An exposed β-sheet poses an awkward chemical problem: a partner has to cover greasy side chains while satisfying the charged and polar groups scattered among them. This site on Gar1, an H/ACA RNA-protein complex protein from a Candidatus Bathyarchaeota archaeon, was such a surface, with aromatic and aliphatic residues lying beside arginines, carboxylates and a histidine.

The target sequence: MLRRLGRALHISRNRRLILRIDPDSEAPMLGETVFDSNLNPVGVVEDIFGPVVSPYAAIRARAGDASASIGKPLYAMRGTGKSI

The starting design, a 93-residue minibinder: MKFFEKEKDKNQEIKDGIVVLEKDNLIYLEFGVYAFELKESVDIALFYNKKTGEFQFRPIGRKYLELLDDKKLKKLLKKAGKKLIKKYEEENR

Predicted structure:
Amino acid sequence: MLRRLGRALHISRNRRLILRIDPDSEAPMLGETVFDSNLNPVGVVEDIFGPVVSPYAAIRARAGDASASIGKPLYAMRGTGKSI
Amino acid sequence: MKFFEKEKDKNQEIKDGIVVLEKDNLIYLEFGVYAFELKESVDIALFYNKKTGEFQFRPIGRKYLELLDDKKLKKLLKKAGKKLIKKYEEENR
């Protein structure tokens, strides 16, 4: 059960992967794990910022280099229950 | 908390910026500053509305939001932001 968040834009100077949330997608929660299309964890949401509609998320990469994700869609996983 | 040491060299505190995304009239630019007390670089998002001329800063990383409480830092960021916006406009007419 993956939901698309948006597309990865670039990696910041402080090595965060910056993701733009699609305008019709719900922004992820802080601390939520973000996945690529192969279900591999990419990192954890550290911050949500920018416009109210279609904000940006800063992702702290799990195991170093997240550059392979640039230009690709990223996903969040819905839990089995309503948890935050 | 001291964000920067006294500036002896203005180039050390503000690094080159980039345009991350341009959508309609809203431009997302990004630049870095070095926070001496934290001994680490901080990414600053700059959201510029080219229709209104307004812009605002958002440090990336929630732990850095307190940097905006420092009036000296905000003045430095404003100066850097105006410079980056001017460079953007010169390159894009």
């Amino acid at each position: 059960m993956l939901r698309r968040l948006g597309r990865a834009l670039h990696i910041s100077r402080n090595r965060r992967l910056i993701l733009r949330i699609d305008p019709d997608s719900e922004a992820p929660m802080l601390g939520e794990t973000v996945f690529d299309s192969n279900l591999n964890p990419v990192g954890v949401v550290e911050d949500i910022f920018g416009p109210v509609v279609s904000p940006y998320a800063a992702i702290r990469a799990r195991a170093g280099d997240a550059s392979a994700s640039i230009g690709k869609p990223l996903y969040a996983m819905r839990g089995t229950g309503k948890s935050i | 908390m001291k964000f920067f040491e006294k500036e002896k060299d203005k180039n050390q505190e503000i690094k080159d910026g980039i345009v991350v995304l341009e959508k309609d009239n809203l431009i997302y630019l990004e630049f870095g500053v070095y926070a001496f007390e934290l001994k680490e670089s901080v990414d600053i998002a700059l959201f510029y509305n080219k229709k209104t001329g307004e812009f605002q800063f958002r440090p990336i990383g929630r732990k850095y939001l307190e940097l905006l409480d420092d009036k000296k830092l905000k003045k430095l960021l404003k100066k850097a932001g105006k410079k980056l916006i001017k460079k953007y406009e010169e390159e894009n007419r």

Every structure and binding outcome here came from computation, and none was measured. A script chose the substitutions, making each variant from the best design so far, called the parent sequence.

## Variant 1: D43→E

Introducing D43→E into the binder sharply lowered its predicted affinity. On the binder's third strand, D43 had hydrogen-bonded to the target's S12 and the backbone of N14. Glutamate lay against the same residues and formed a salt bridge with target R13, but lost those hydrogen bonds. The extra methylene probably carried the carboxylate past its partners.

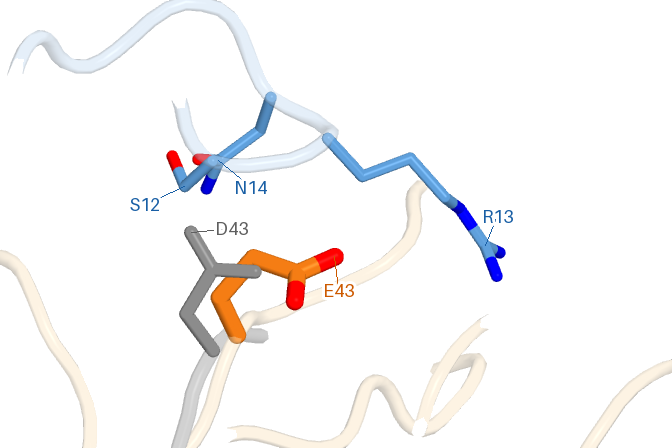
D43→E beside target S12, R13 and N14, with the old side chain gray, the new one orange and target residues blue. These views use one predicted model apiece and draw its polar contacts as dashes; some don't hold up in repeat predictions, and the text doesn't count them.

## Variant 2: K15→E and A45→Q

The effect of K15→E with A45→Q on predicted binding was severely detrimental. K15, on the binder's first strand, had rested against target R13, and A45, on the third, against target F49. The variant had no reliable docked arrangement. Glutamine may have crowded the phenylalanine, but the two substitutions could not be judged separately.

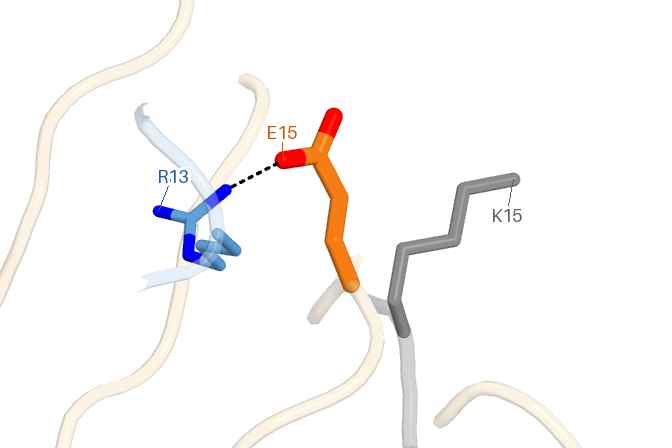
K15→E near target R13.

## Variant 3: L21→I

The L21→I substitution compromised predicted affinity. Leucine, on the first strand, had touched target L9, R20 and Y56. Isoleucine kept L9 and Y56 but missed R20. Next door, binder V20 lost target L9 and H10, while binder V19 picked up H10. Branching closer to the backbone may have shifted how this strand sat.

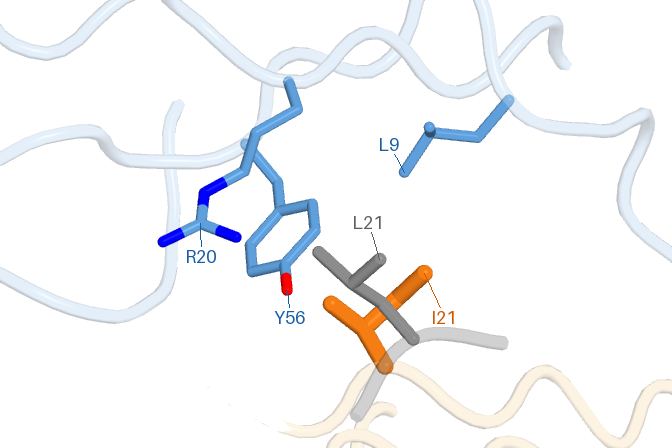
L21→I among target L9, R20 and Y56.

## Variant 4: V20→T

In predicted binding, V20→T made the binder superior to the parent sequence. Valine had leaned on target L9 and H10, whereas threonine, similar in shape but polar, held no consistent contact. Binder Y28 and E30 settled against H10, and binder L21 lost its packing on target R20 and Y56. These trades did not clearly explain the gain. T20 was carried forward.

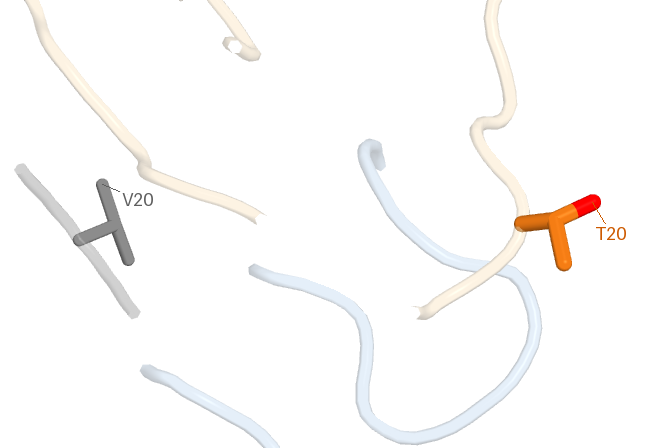
V20→T, with the old binder laid onto the new pose and no target residue near enough to draw.

## Variant 5: F47→Y

The F47→Y form of the binder was predicted to grip the target far less tightly. From the third strand, F47 had covered target F49, G50, P51 and Y56. With tyrosine, no dependable pose emerged. The added hydroxyl plausibly found neither room nor a hydrogen-bond partner in this largely nonpolar patch.

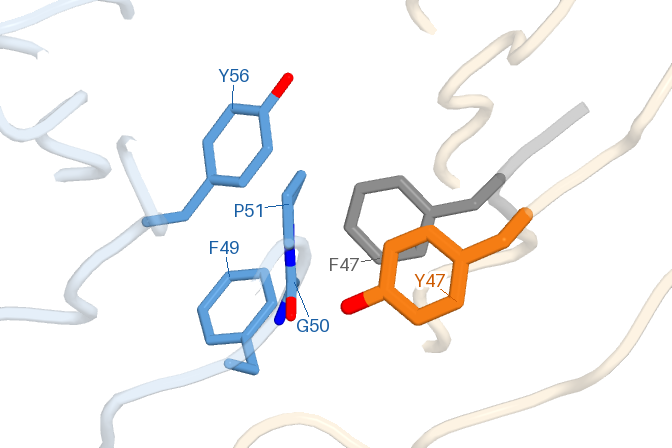
F47→Y against target F49, G50, P51 and Y56.

## Variant 6: L26→I

Versus the parent sequence, L26→I was predicted to bind worse. Leucine, on the second strand, had only grazed target P51, and isoleucine made no lasting contact. Leucine's shape may have suited the reach to the proline, although so faint a contact was a thin explanation.

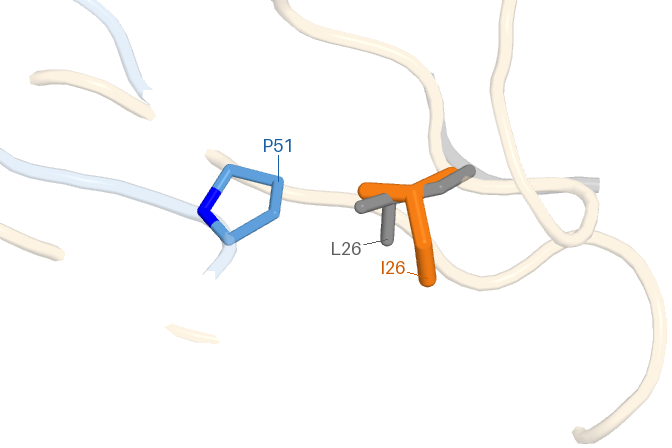
L26→I near target P51.

## Variant 7: R58→M

Introducing R58→M greatly lowered predicted affinity. On the binder's fourth strand, arginine had formed a salt bridge with target D47, hydrogen-bonded to the backbone of I48 and lain against F49. The methionine variant could not be placed with confidence. Methionine offers a long nonpolar chain but no charge or hydrogen-bond donor, which suggested that packing alone was insufficient.

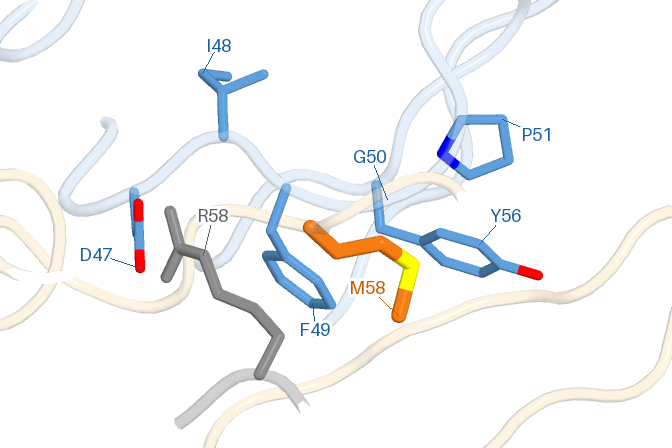
R58→M laid onto the earlier design's pose, near target D47, I48 and F49.

## Variant 8: E30→Q

The effect of E30→Q on modelled binding was strongly detrimental. Glutamate, on the second strand, had hydrogen-bonded to target H10 and touched both H10 and S12. Glutamine kept the H10 interactions but lost S12, and binder D43 stopped packing against target N14. With a hydrogen bond still present, the missing negative charge was a likely culprit, as target R13 lay nearby.

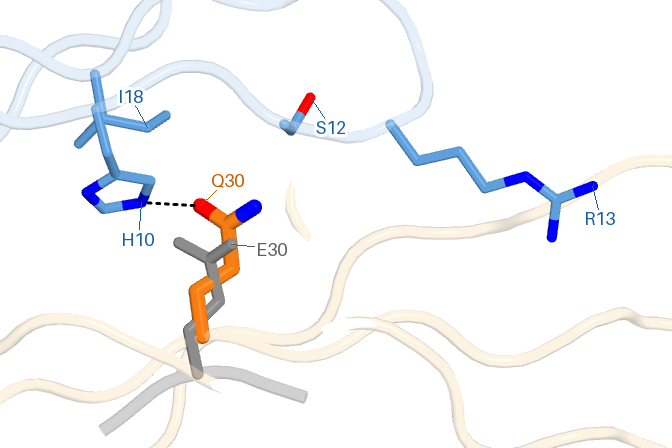
E30→Q beside target H10, S12, R13 and I18.

## Variant 9: R58→S

The R58→S substitution badly compromised predicted affinity. Serine was too short to replace arginine's links to target D47, I48 and F49, and no convincing complex formed. Neither a long nonpolar residue nor a small polar one had served, so the position appeared to need both reach and a positively charged, hydrogen-bonding tip.

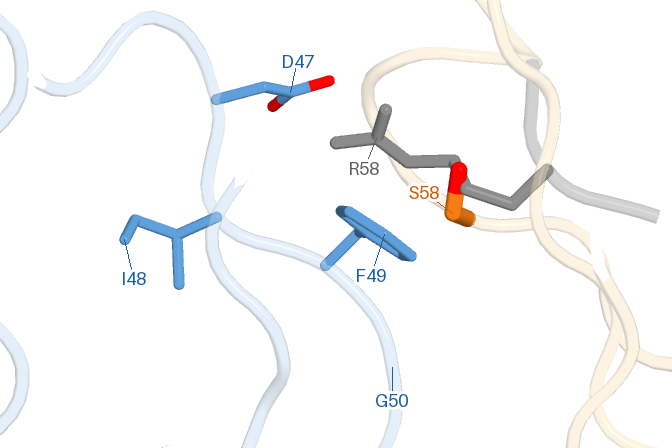
R58→S laid onto the earlier design's pose, near target D47, I48, F49 and G50.

## Variant 10: L21→E and G32→Y

In predicted binding, L21→E with G32→Y made the binder superior to the parent sequence. L21 had by then only brushed target R20. Glutamate formed a salt bridge with it, hydrogen-bonded to target Y56 and packed against L9 and Y56. On the second strand, G32 had scarcely met target R13, while tyrosine lay against R13 and N14.

Binder T20 also gained contact with target H10 as Y28 lost it, and binder S41 gave up a backbone hydrogen bond to target N14. Charge pairing and added surface were both plausible benefits, but neither substitution was tested alone. Both were carried forward.

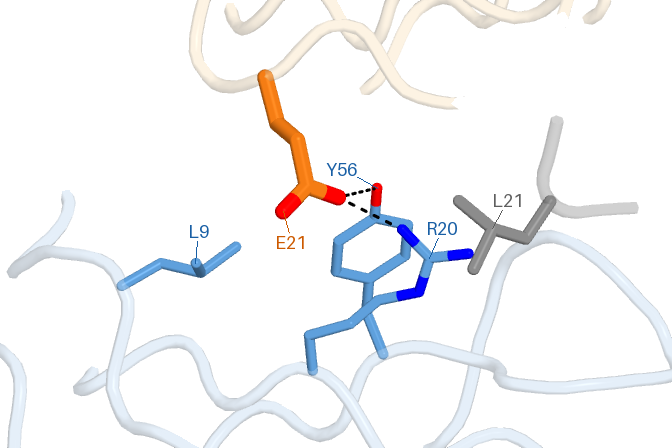
L21→E among target L9, R20 and Y56, with the old binder laid onto the new pose.

## Variant 11: L26→M and F47→L

The binder carrying L26→M and F47→L was predicted to grip less tightly. L26 had been resting on target P51, which methionine did not hold. Leucine at binder position 47 kept target Y56 but lost F49 and G50. Binder S41 regained its bond to target N14, while other packing nearby came and went. Thinner coverage of the nonpolar patch probably hurt, though the blame could not be divided.

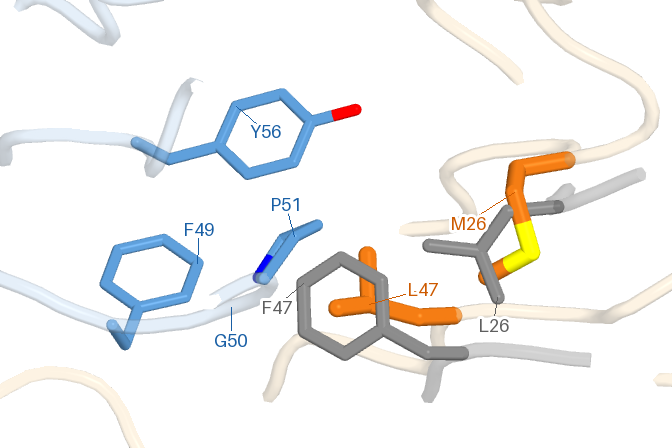
F47→L and L26→M near target F49, G50, P51 and Y56.

## Variant 12: K15→I

Versus the parent sequence, K15→I was expected to bind much worse. Lysine had no persistent target contact at this stage, yet the isoleucine variant yielded no trustworthy pose. The contacts did not explain this, and an effect on the binder's own fold remained only a guess.

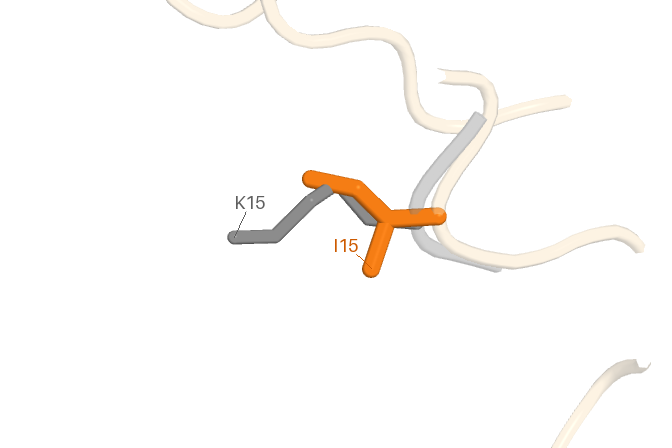
K15→I laid onto the earlier design's pose, with no target residue near enough to draw.

## Variant 13: T20→V

Introducing T20→V raised predicted affinity. Threonine had touched only target H10, while valine covered L9 as well. Binder K23 came to rest on target R20 and binder S41 bonded to N14, although Y32 lost its N14 contact. This reversed an earlier favorable substitution, so the preference at binder position 20 may have depended on its surroundings, which now included E21 and Y32. V20 was carried forward.

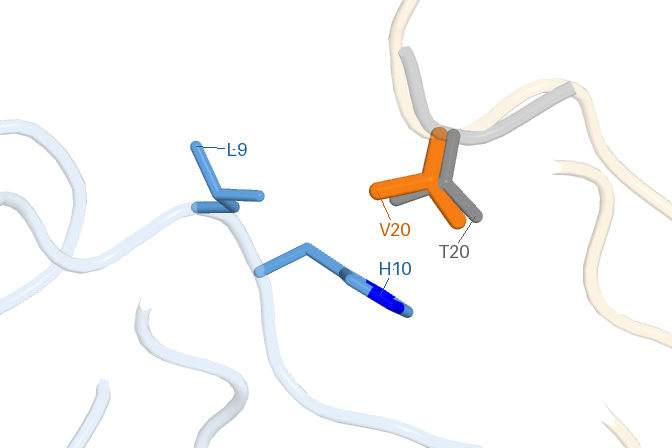
T20→V beside target L9 and H10.

## Variant 14: E30→Q

The effect of E30→Q on predicted binding was again strongly detrimental in the updated parent sequence. This time glutamine touched target H10 without keeping glutamate's hydrogen bond, and binder K23 slipped off target R20. A large loss in both backgrounds, with or without that bond, pointed to the carboxylate's charge.

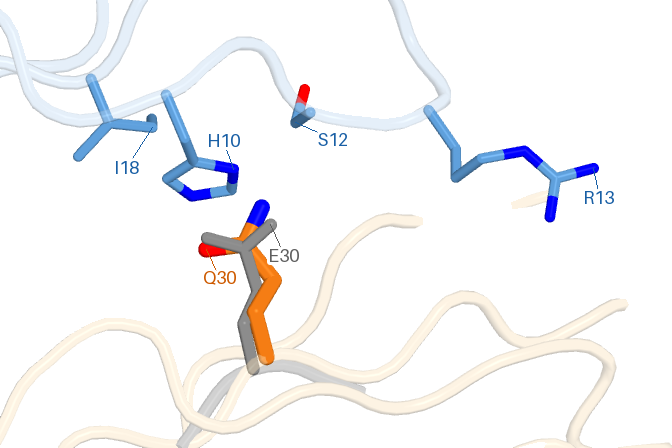
E30→Q near target H10, S12, R13 and I18.

## Variant 15: G61→S

The G61→S substitution compromised modelled affinity. In the loop after the binder's fourth strand, glycine had made a backbone hydrogen bond to target D47. Serine lost it and only skimmed target E46 and D47. A new salt bridge from binder R62 to D47 did not compensate. Glycine may have allowed a backbone shape that serine disfavored.

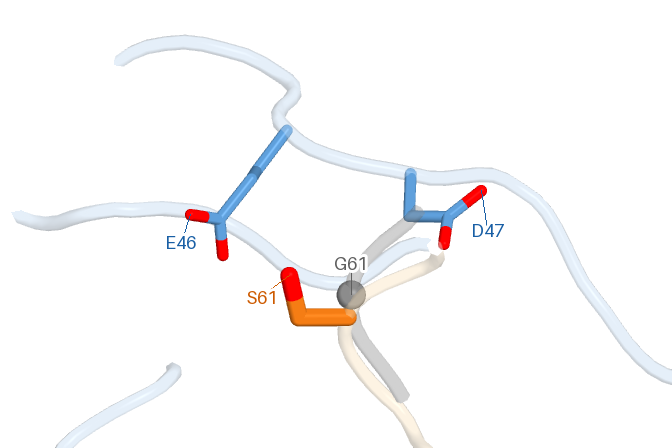
G61→S beside target E46 and D47.

## Variant 16: I60→L

In predicted binding, I60→L left the binder inferior to the parent sequence. Both side chains, in that same loop, packed against target F49, and binder I18 and E30 even gained contact with target H10. The contacts offered no explanation, though isoleucine's branching may have fitted better.

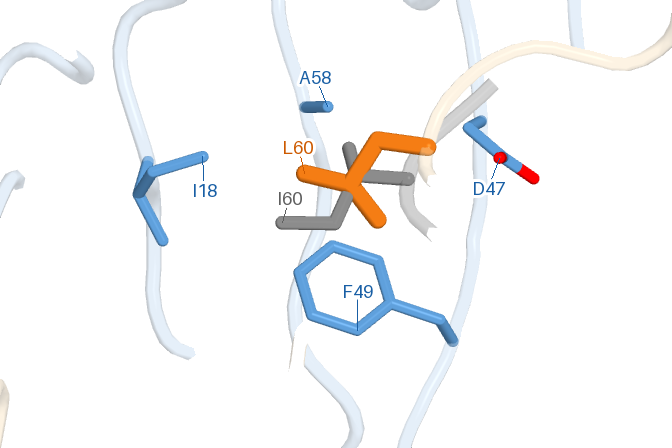
I60→L near target I18, D47, F49 and A58.

## Variant 17: Y28→L and D43→S

The form with Y28→L and D43→S was predicted to grip far less tightly. From the second strand, Y28 had spanned target I18, F49 and Y56, but leucine reached only Y56. Serine at binder position 43 hydrogen-bonded to target N14 but lost aspartate's bond to S12. Binder V20, K23 and L26 also shed contacts, while E30 gained a bond to the backbone of target R13. Either smaller side chain could have caused the loss.

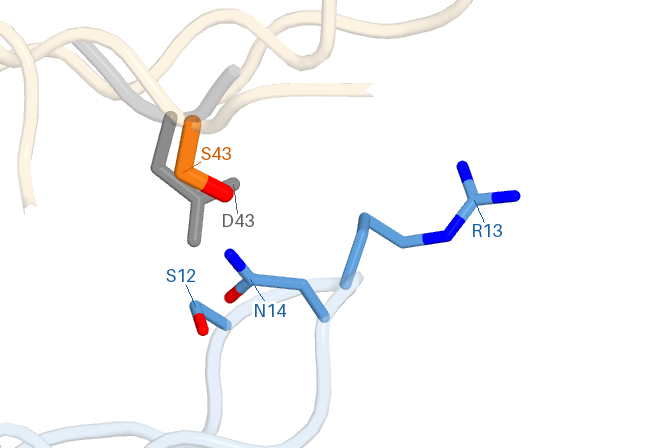
D43→S beside target S12, R13 and N14.

## What the predictions favored

The best design was variant 13: MKFFEKEKDKNQEIKDGIVVEEKDNLIYLEFYVYAFELKESVDIALFYNKKTGEFQFRPIGRKYLELLDDKKLKKLLKKAGKKLIKKYEEENR

It differed from the start only by L21→E and G32→Y, since position 20 had returned to valine. Its modelled interface was confident, and its predicted binding was far better than the starting design's.

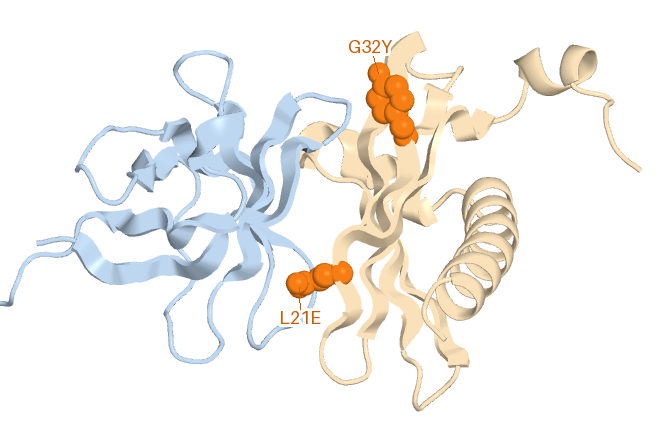
The final complex, with the target pale blue, the binder pale orange and side chains that differ from the start as orange spheres.

The predictions favored close nonpolar coverage of the target's F49 and Y56. Binder F47 and Y28 supplied aromatic rings, supported by a small A45 and a branched I60, with L26 reaching target P51. Designs with a hydroxyl added to F47, or with either ring exchanged for leucine alongside another substitution, fared worse.

Around that patch, the target wanted precisely placed polar groups: binder R58 for target D47 and the I48 backbone, glycine at binder position 61 for a backbone bond to D47, a charged E30 for target H10, and the short D43 for target S12 and N14. Binder E21 facing target R20 and Y32 lying on target R13 were favored as a pair, with valine at binder position 20 beside them.

The changes to avoid were neutralizing binder R58 or E30, lengthening D43, and replacing K15 merely because it looked idle. Even swaps between leucine and isoleucine cost predicted affinity, and a new salt bridge did not make up for a lost hydrogen bond at binder position 43 or 61.